Nanobody substitutions against an Oceanirhabdus ATP-cone protein

The target is an ATP-cone domain-containing protein from Oceanirhabdus.

Target sequence: MKVLKRNGSVQDFSIDKVKTSIRNAAEDTHKPITDGDVEILSRGIERRLESLMREEITSNDIFENTLLVLMKYRFYNLAKEYREGAMDR

Starting nanobody, numbered sequentially along the chain: EVQLVESGGGLVQPGGSLRLSCAASGFTDDFVQAAWFRQAPGKEREGVSGIILLLGSTYYADSVKGRFTISSDNAKNTVYLQMNSLRPEDTAVYYCARSDEYHDGIPAESSYTYWGKGTLVTVSS

Co-folded model of the target and the binder:
């Protein structure tokens, strides 16, 4: 699976980058996140992205599906922090 | 305390347009979903449209698709319903609702905890 960047470049999808984004967002919450939680969330995100059935996905695809998984598992504060970090002006 | 106040209702001719607003006040930071419902005289309240506030994804009842648009302004804690091509069967009291929990799919009425008092929309010649 490849990620199409805004500048037209293509990179391999990395689940480790998704996990890092989740952990970074979690640092701005008052609740610690466990390695087990990160694994469950990242696998859910990966399954959703794979279900798109596309060779190339965008950063927006990753952003939207990450937020949906975070809300589905009731990590609402984490979802808010993730959204703020990902939606730099 | 959370308060939701609808505004923008009124009398309009068929084919006309109205824009409803729903301003939220109090402790509003935790809302994740909002919706509009309506209740015509003698009928049960029905869902019209909804929005996932953090993502912006929307849904519509079949009877209003293509005519109504839900939107939000997070800075003003306000949700809107733009109603175009109004018909007499759109006559109802319109209610806004909010939830601090995410519900997959089209949420049932019982999924919404906070409700406004409603604003009347009358579509008549």
């Amino acid at each position: 699976m490849k990620v199409l960047k805004r500048n037209g470049s293509v990179q391999d999808f990395s689940i480790d980058k998704v996990k890092t984004s989740i952990r970074n967002a979690a640092e701005d919450t008052h609740k610690p996140i466990t390695d087990g939680d990160v694994e469950i969330l990242s696998r859910g995100i990966e399954r959703r992205l794979e279900s798109l059935m596309r060779e190339e996905i965008t950063s927006n695809d990753i952003f939207e599906n990450t937020l949906l998984v975070l809300m589905k598992y009731r990590f609402y504060n984490l979802a808010k922090e993730y959204r703020e970090g990902a939606m730099d002006r | 305390e959370v308060q939701l106040v609808e505004s923008g209702g009124g009398l309009v001719q068929p084919g006309g347009s109205l824009r409803l607003s729903c301003a939220a006040s109090g402790f509003t930071d935790d809302f994740v979903q909002a919706a509009w419902f309506r209740q015509a005289p003698g009928k049960e309240r029905e869902g019209v449209s909804g929005i996932i506030l953090l993502l912006g994804s929307t849904y519509y009842a079949d009877s209003v698709k293509g005519r109504f648009t839900i939107s939000s302004d997070n800075a003003k804690n306000t949700v809107y319903l733009q109603m175009n091509s109004l018909r007499p069967e759109d006559t109802a009291v319109y209610y806004c609702a909010r939830s601090d929990e995410y519900h997959d799919g089209i949420p049932a009425e019982s999924s919404y905890t906070y409700w406004g008092k409603g604003t009347l929309v009358t579509v008549s010649s």

The binding outcomes here are computed from predicted structures, with nothing measured.

1. The first mutant gives the binder isoleucine in place of Val32 in CDR1 and tyrosine in place of His103 in CDR3, and it is predicted to bind better. Residue 32 rests against target Tyr76 before and after, while neither side chain at 103 keeps a lasting contact. Isoleucine's extra carbon may cover the aromatic ring more fully, though either substitution could be responsible. This becomes the running best.

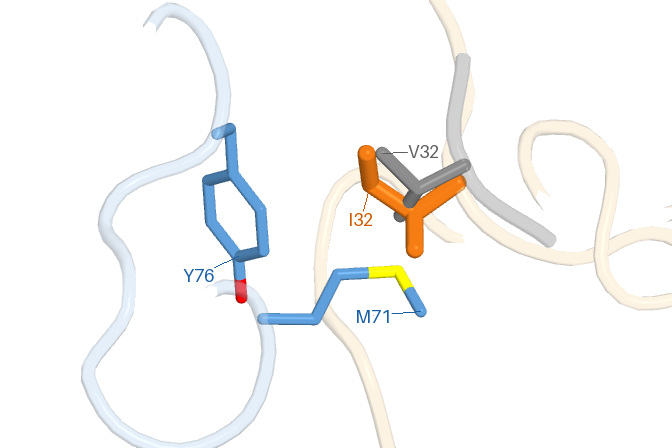
Isoleucine in place of binder Val32 beside target Met71 and Tyr76, with the old side chain gray, the new one orange and target residues blue. Here and below, any dashes link polar atoms that lie close in one sampled model; some don't hold up in repeat predictions, and the text doesn't count them.

2. With isoleucine in place of Gln33, valine in place of Leu55 and histidine back in place of Tyr103, the mutant underperforms in silico. Of the replaced residues, only Leu55 in CDR2 has regular partners, target Glu64 and Leu68. A shorter valine may not reach that helix, but the mutant's placement is too uncertain to confirm this. None of the three is kept.

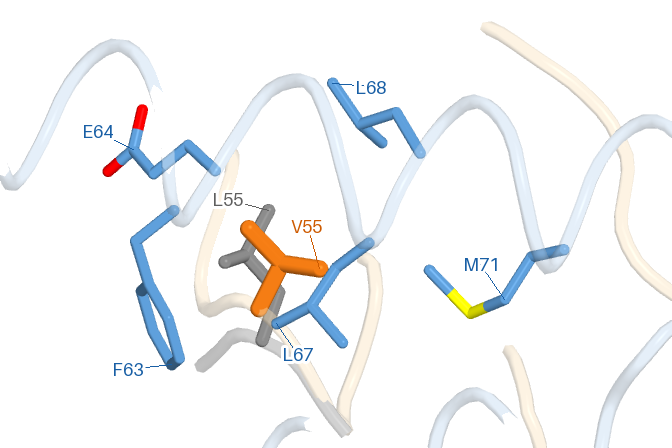
Valine in place of binder Leu55, near target Glu64, Leu67 and Leu68.

3. Lysine in place of both Ile32 and Ser57 gives far lower predicted affinity, so the running best stays. In that design, Ile32 lies against target Tyr76 and Ser57 in CDR2 has no consistent partner. The substitutions add two long, positively charged side chains, but no reliable binding arrangement emerges, and the contacts do not explain the drop.

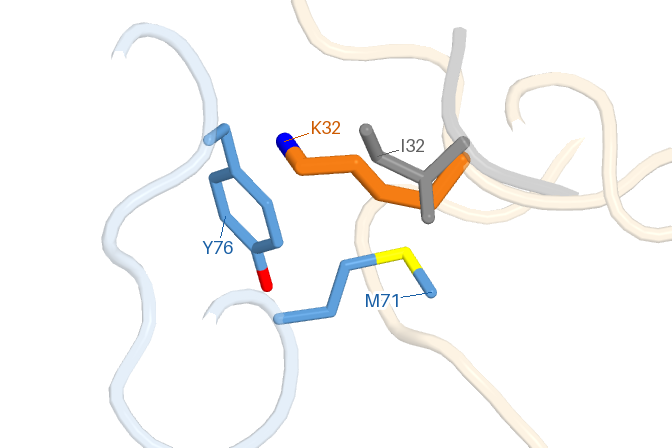
Lysine in place of binder Ile32, overlaid on the earlier pose with target Met71 and Tyr76.

4. Next come serine in place of Asp30 and phenylalanine in place of Leu55. The predicted effect is negative, and both are dropped. Serine cannot reproduce the salt bridge from Asp30 in CDR1 to target Lys80, and a rigid ring may fit poorly where leucine meets target Glu64 and Leu68. With no dependable model of the complex, both explanations remain tentative.

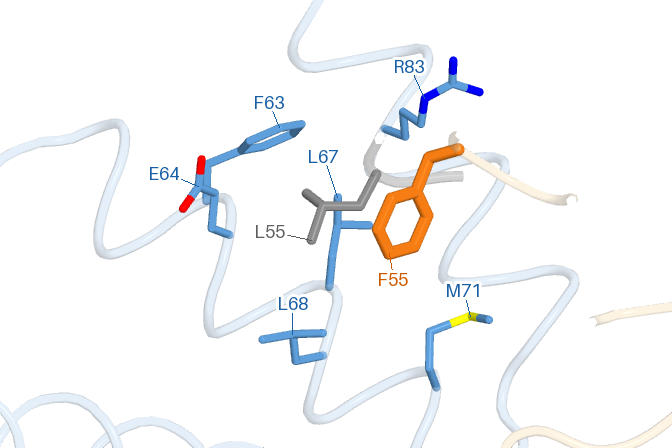
Phenylalanine in place of binder Leu55, among target Phe63, Glu64, Leu67, Leu68, Met71 and Arg83.

5. Methionine in place of Leu54 and aspartate in place of Gly105 leave predicted affinity about the same. At 54, in CDR2, methionine retains leucine's packing with target Met71, Lys80 and Arg83 and the backbone hydrogen bond to Arg83, while also reaching Ala79. Binder residue 105 still has no steady partner, and Tyr102 gains a backbone hydrogen bond to target Arg74. Another flexible hydrophobic residue seems acceptable at 54, but the running best is unchanged.

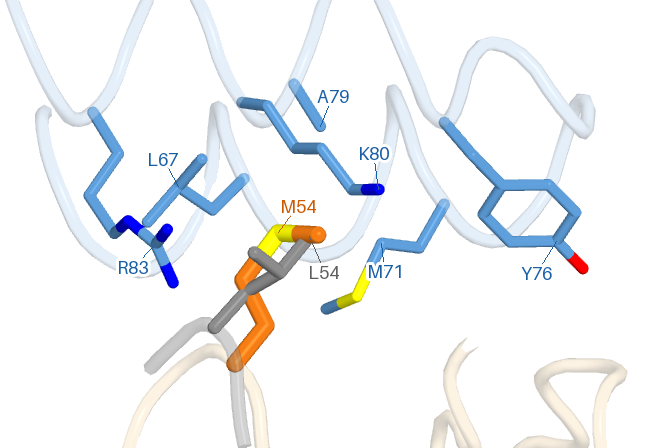
Methionine in place of binder Leu54, with target Met71, Ala79, Lys80 and Arg83.

6. A single substitution, arginine in place of Tyr102, makes a mutant predicted to bind far worse. This CDR3 tyrosine sits against target Leu68, Met71, Lys72 and Tyr76, with a backbone hydrogen bond to Tyr76. The arginine version cannot be placed with confidence. Probably the ring suits this largely nonpolar patch, whereas a positive charge is unwelcome near target Lys72 and Arg74. Tyrosine stays.

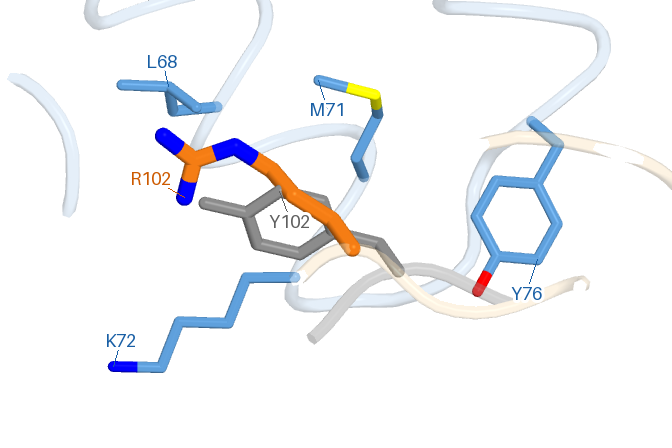
Arginine in place of binder Tyr102, superimposed on the earlier pose with target Leu68, Met71, Lys72 and Tyr76.

7. The mutant with leucine in place of Ile32 and phenylalanine in place of Pro107 underperforms in silico and is set aside. Ile32 contacts target Tyr76 in the running best, whereas Pro107 makes no sustained contact. Different branching at 32 or a looser CDR3 without proline could matter, but the new geometry is too uncertain to tell.

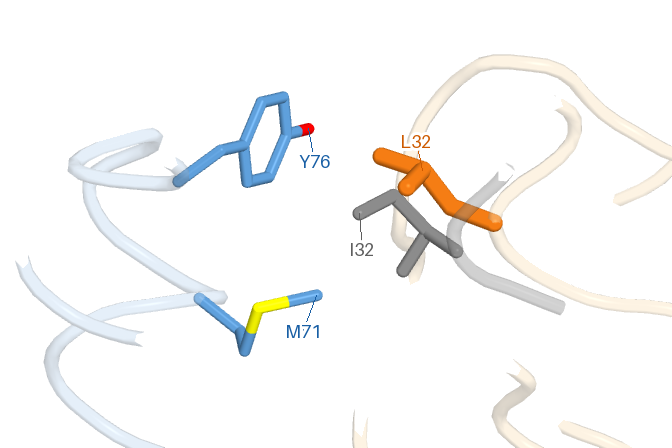
Leucine in place of binder Ile32, next to target Met71 and Tyr76.

8. Glycine in place of Leu54, lysine in place of Tyr102 and glutamate in place of Asp104 have a strongly negative predicted effect. Glycine removes the side chain that meets target Met71, Lys80 and Arg83, and lysine again trades the ring at 102 for a positive charge. Asp104 only grazes target Lys72, making it a less likely cause, although there is no trustworthy pose to check. All three are discarded.

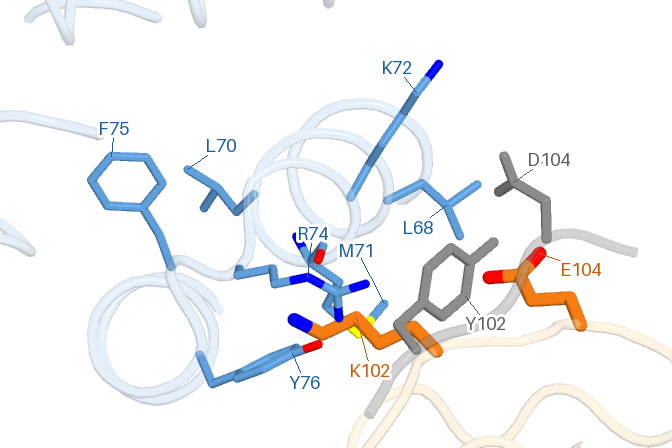
Lysine in place of binder Tyr102 and glutamate in place of Asp104, laid over the earlier pose near target Leu68, Met71, Lys72, Arg74 and Tyr76.

9. Combining lysine in place of Ser57, aspartate in place of Gly105 and leucine in place of Pro107 gives higher predicted affinity. Lys57 forms a salt bridge to target Glu64, which serine has neither the length nor the charge to make. Residues 105 and 107 remain without stable contacts. Elsewhere in the binder, Leu54 reaches target Ala79, Tyr102 adds a backbone hydrogen bond to target Arg74, and Asp104 forms a salt bridge with target Lys72. The new charge pairs plausibly help, and all three substitutions enter the running best.

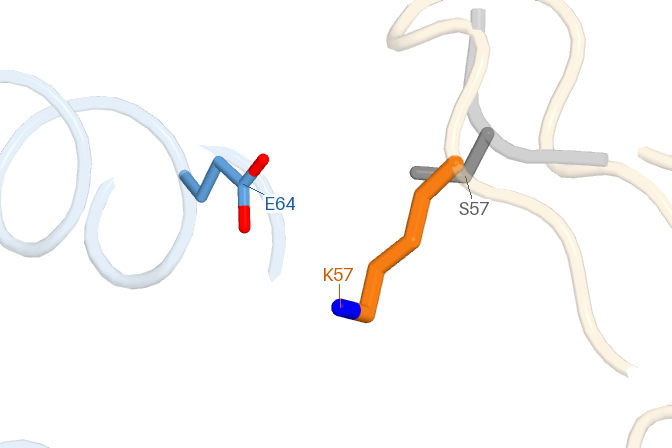
Lysine in place of binder Ser57, shown with target Glu64.

10. With methionine in place of Ile32, tyrosine in place of Leu54 and phenylalanine in place of Leu55, the mutant is predicted to bind worse. Residue 32 still meets target Tyr76, but 54 loses target Met71, Ala79 and Arg83, retaining only Lys80. Residue 55 shifts from target Phe63, Glu64 and Leu68 to Leu67, Met71 and Arg83. Binder Asp30 also loses its packing and salt bridge with target Lys80. The two rings may be too bulky to sit as the leucines do, and the running best stands.

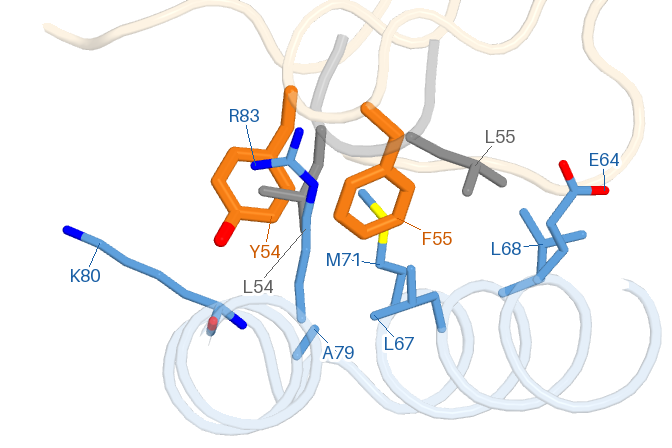
Tyrosine in place of binder Leu54 and phenylalanine in place of Leu55, with target Glu64, Leu67, Leu68, Met71, Lys80 and Arg83.

11. Valine in place of Leu54 plus arginine in place of Tyr102 sharply lowers predicted affinity, and neither is retained. No convincing pose results. Valine may be too short to span target Met71, Ala79, Lys80 and Arg83 as leucine does. Still, mutant 6 suggests that arginine replacing the ring against target Leu68, Met71 and Lys72 could explain the fall by itself.

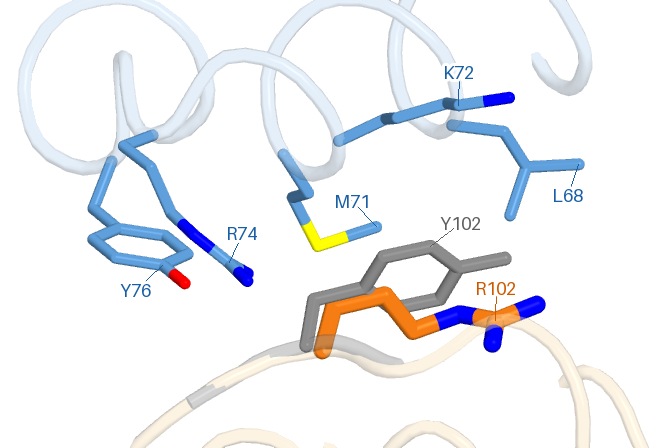
Arginine in place of binder Tyr102, set onto the earlier pose beside target Leu68, Met71, Lys72, Arg74 and Tyr76.

12. Lysine in place of Ile32, now on its own, outperforms the running best in silico and is carried forward. It keeps the contact with target Tyr76 and adds Met71, presumably using the long hydrocarbon stretch of its side chain. Binder Glu101 gains packing against target Arg74, while Asp30 loses packing against target Lys80. Both lysines from mutant 3 are now present with the opposite outcome, which suggests that their effect depends on the background, here Asp105 and Leu107.

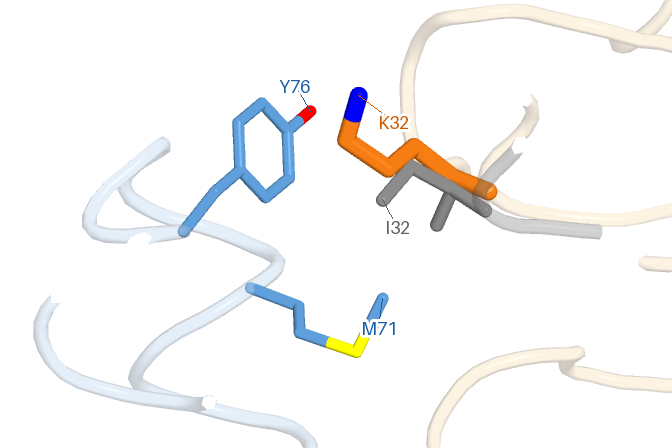
Lysine in place of binder Ile32, alongside target Met71 and Tyr76.

13. This mutant carries lysine in place of Leu55, lysine in place of Glu101 and phenylalanine in place of Tyr103, and is predicted to bind far worse. Glu101 in CDR3 lies against target Arg74 and Tyr76, making a salt bridge to the first and a hydrogen bond to the second. Reversing its charge likely creates repulsion. Lysine at 55 also brings charge to where leucine meets target Glu64 and Leu68, while Tyr103 merely brushes target Arg74. The mutant's pose is unresolved, the causes cannot be separated, and nothing is kept.

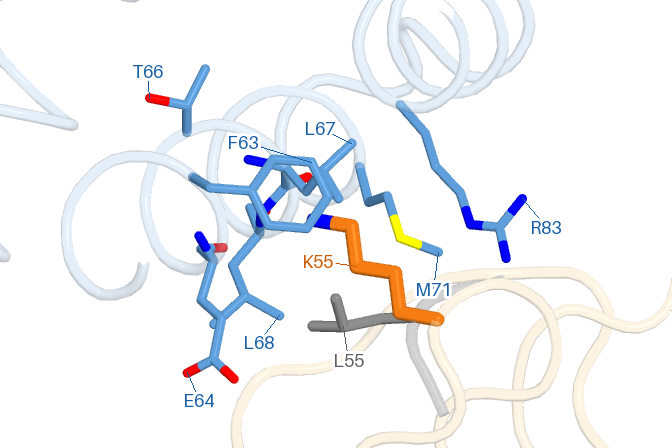
Lysine in place of binder Leu55, overlaid on the earlier pose near target Phe63, Glu64, Leu67 and Leu68.

14. For leucine in place of Tyr103 and glycine in place of Asp104, the predicted effect is strongly negative. Both the salt bridge from 104 to target Lys72 and the glancing contact from 103 to target Arg74 disappear. Binder Glu101 loses its hydrogen bond to target Tyr76, and Tyr102 loses its packing with target Lys72 and backbone hydrogen bond to Arg74, although Leu55 picks up target Leu67. Glycine may loosen this stretch of CDR3 as well as removing a charge. The running best is retained.

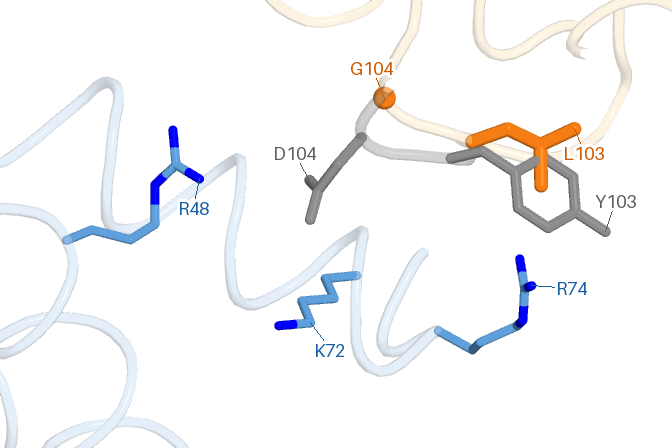
Glycine in place of binder Asp104 and leucine in place of Tyr103, with target Arg48, Lys72 and Arg74.

15. Isoleucine in place of Gln33, valine in place of Ile52 and asparagine in place of Ser111 raise predicted affinity, giving a new running best. In CDR2, Val52 touches target Leu68 as well as the Met71 that isoleucine contacts, and Lys57 also settles against target Leu68. The smaller residue may let the loop sit closer. Positions 33 and 111 have no persistent contacts before or after, but could contribute indirectly.

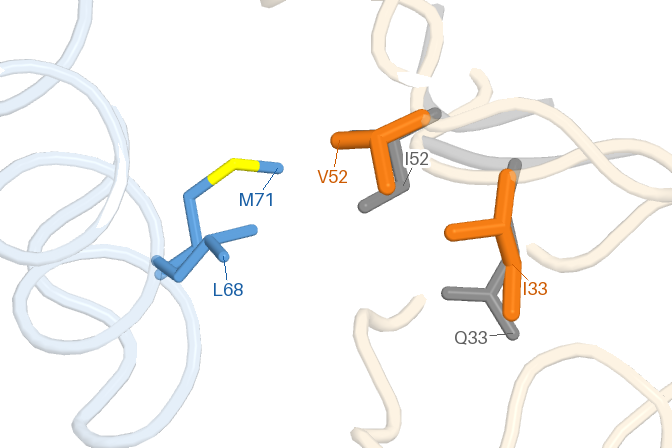
Valine in place of binder Ile52 and isoleucine in place of Gln33, shown with target Leu68 and Met71.

16. Serine in place of Asp29, leucine in place of Ile106 and leucine in place of Ala108 have a roughly neutral predicted effect. None of these CDR1 and CDR3 positions engages the target steadily in either design, which fits the result. The substitutions are not carried forward.

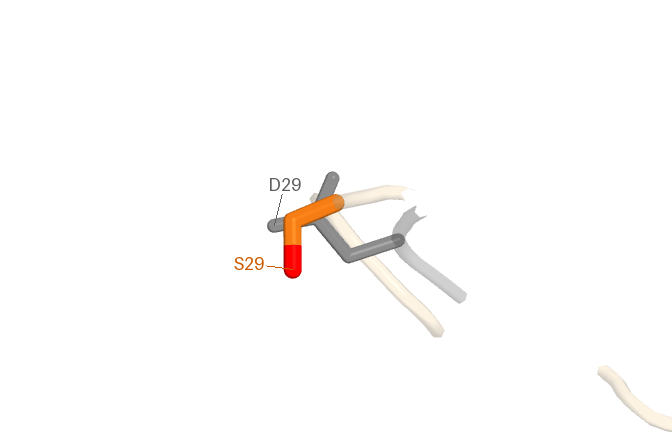
Serine in place of binder Asp29, with no target residue near enough to draw.

The overall best is mutant 15, which differs from the start by Lys32, Ile33, Val52, Lys57, Tyr103, Asp105, Leu107 and Asn111. It is predicted to bind far better than the starting nanobody, with moderate confidence in its modelled interface.

Final sequence: EVQLVESGGGLVQPGGSLRLSCAASGFTDDFKIAAWFRQAPGKEREGVSGIVLLLGKTYYADSVKGRFTISSDNAKNTVYLQMNSLRPEDTAVYYCARSDEYYDDILAESNYTYWGKGTLVTVSS

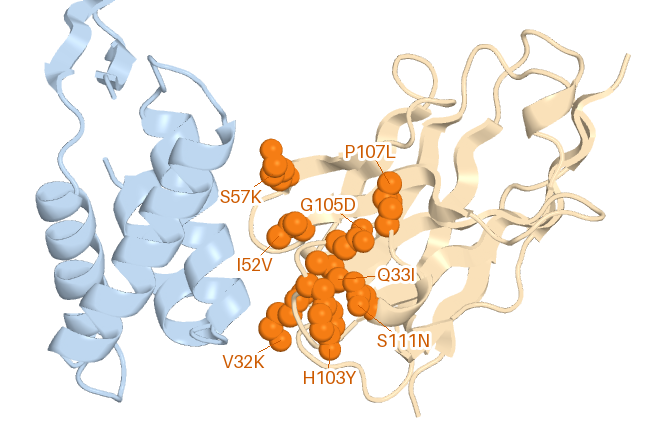
The whole final complex, with the target pale blue, the binder pale orange and side chains that differ from the start as orange spheres.

Against this target, the predictions favor a hydrophobic center over its Leu68, Met71 and Tyr76. The best-supported binder residue is Tyr102, which combines ring packing with backbone hydrogen bonds. CDR2 does well with aliphatic side chains: valine at 52, leucine or methionine at 54, and leucine at 55. At 32, a long lysine reaches target Met71 and Tyr76, though its benefit appears only in the later background.

Around that center, the predictions favor complementary charges: binder Asp30 with target Lys80, Lys57 with target Glu64, Glu101 with target Arg74, and Asp104 with target Arg48 and Lys72. The clearest thing to avoid is a positive residue at 102. Less directly, because these changes come in combinations, the predictions also argue against removing the acids at 30, 101 and 104, shrinking the leucines at 54 and 55 or making them aromatic, and putting lysine at 55.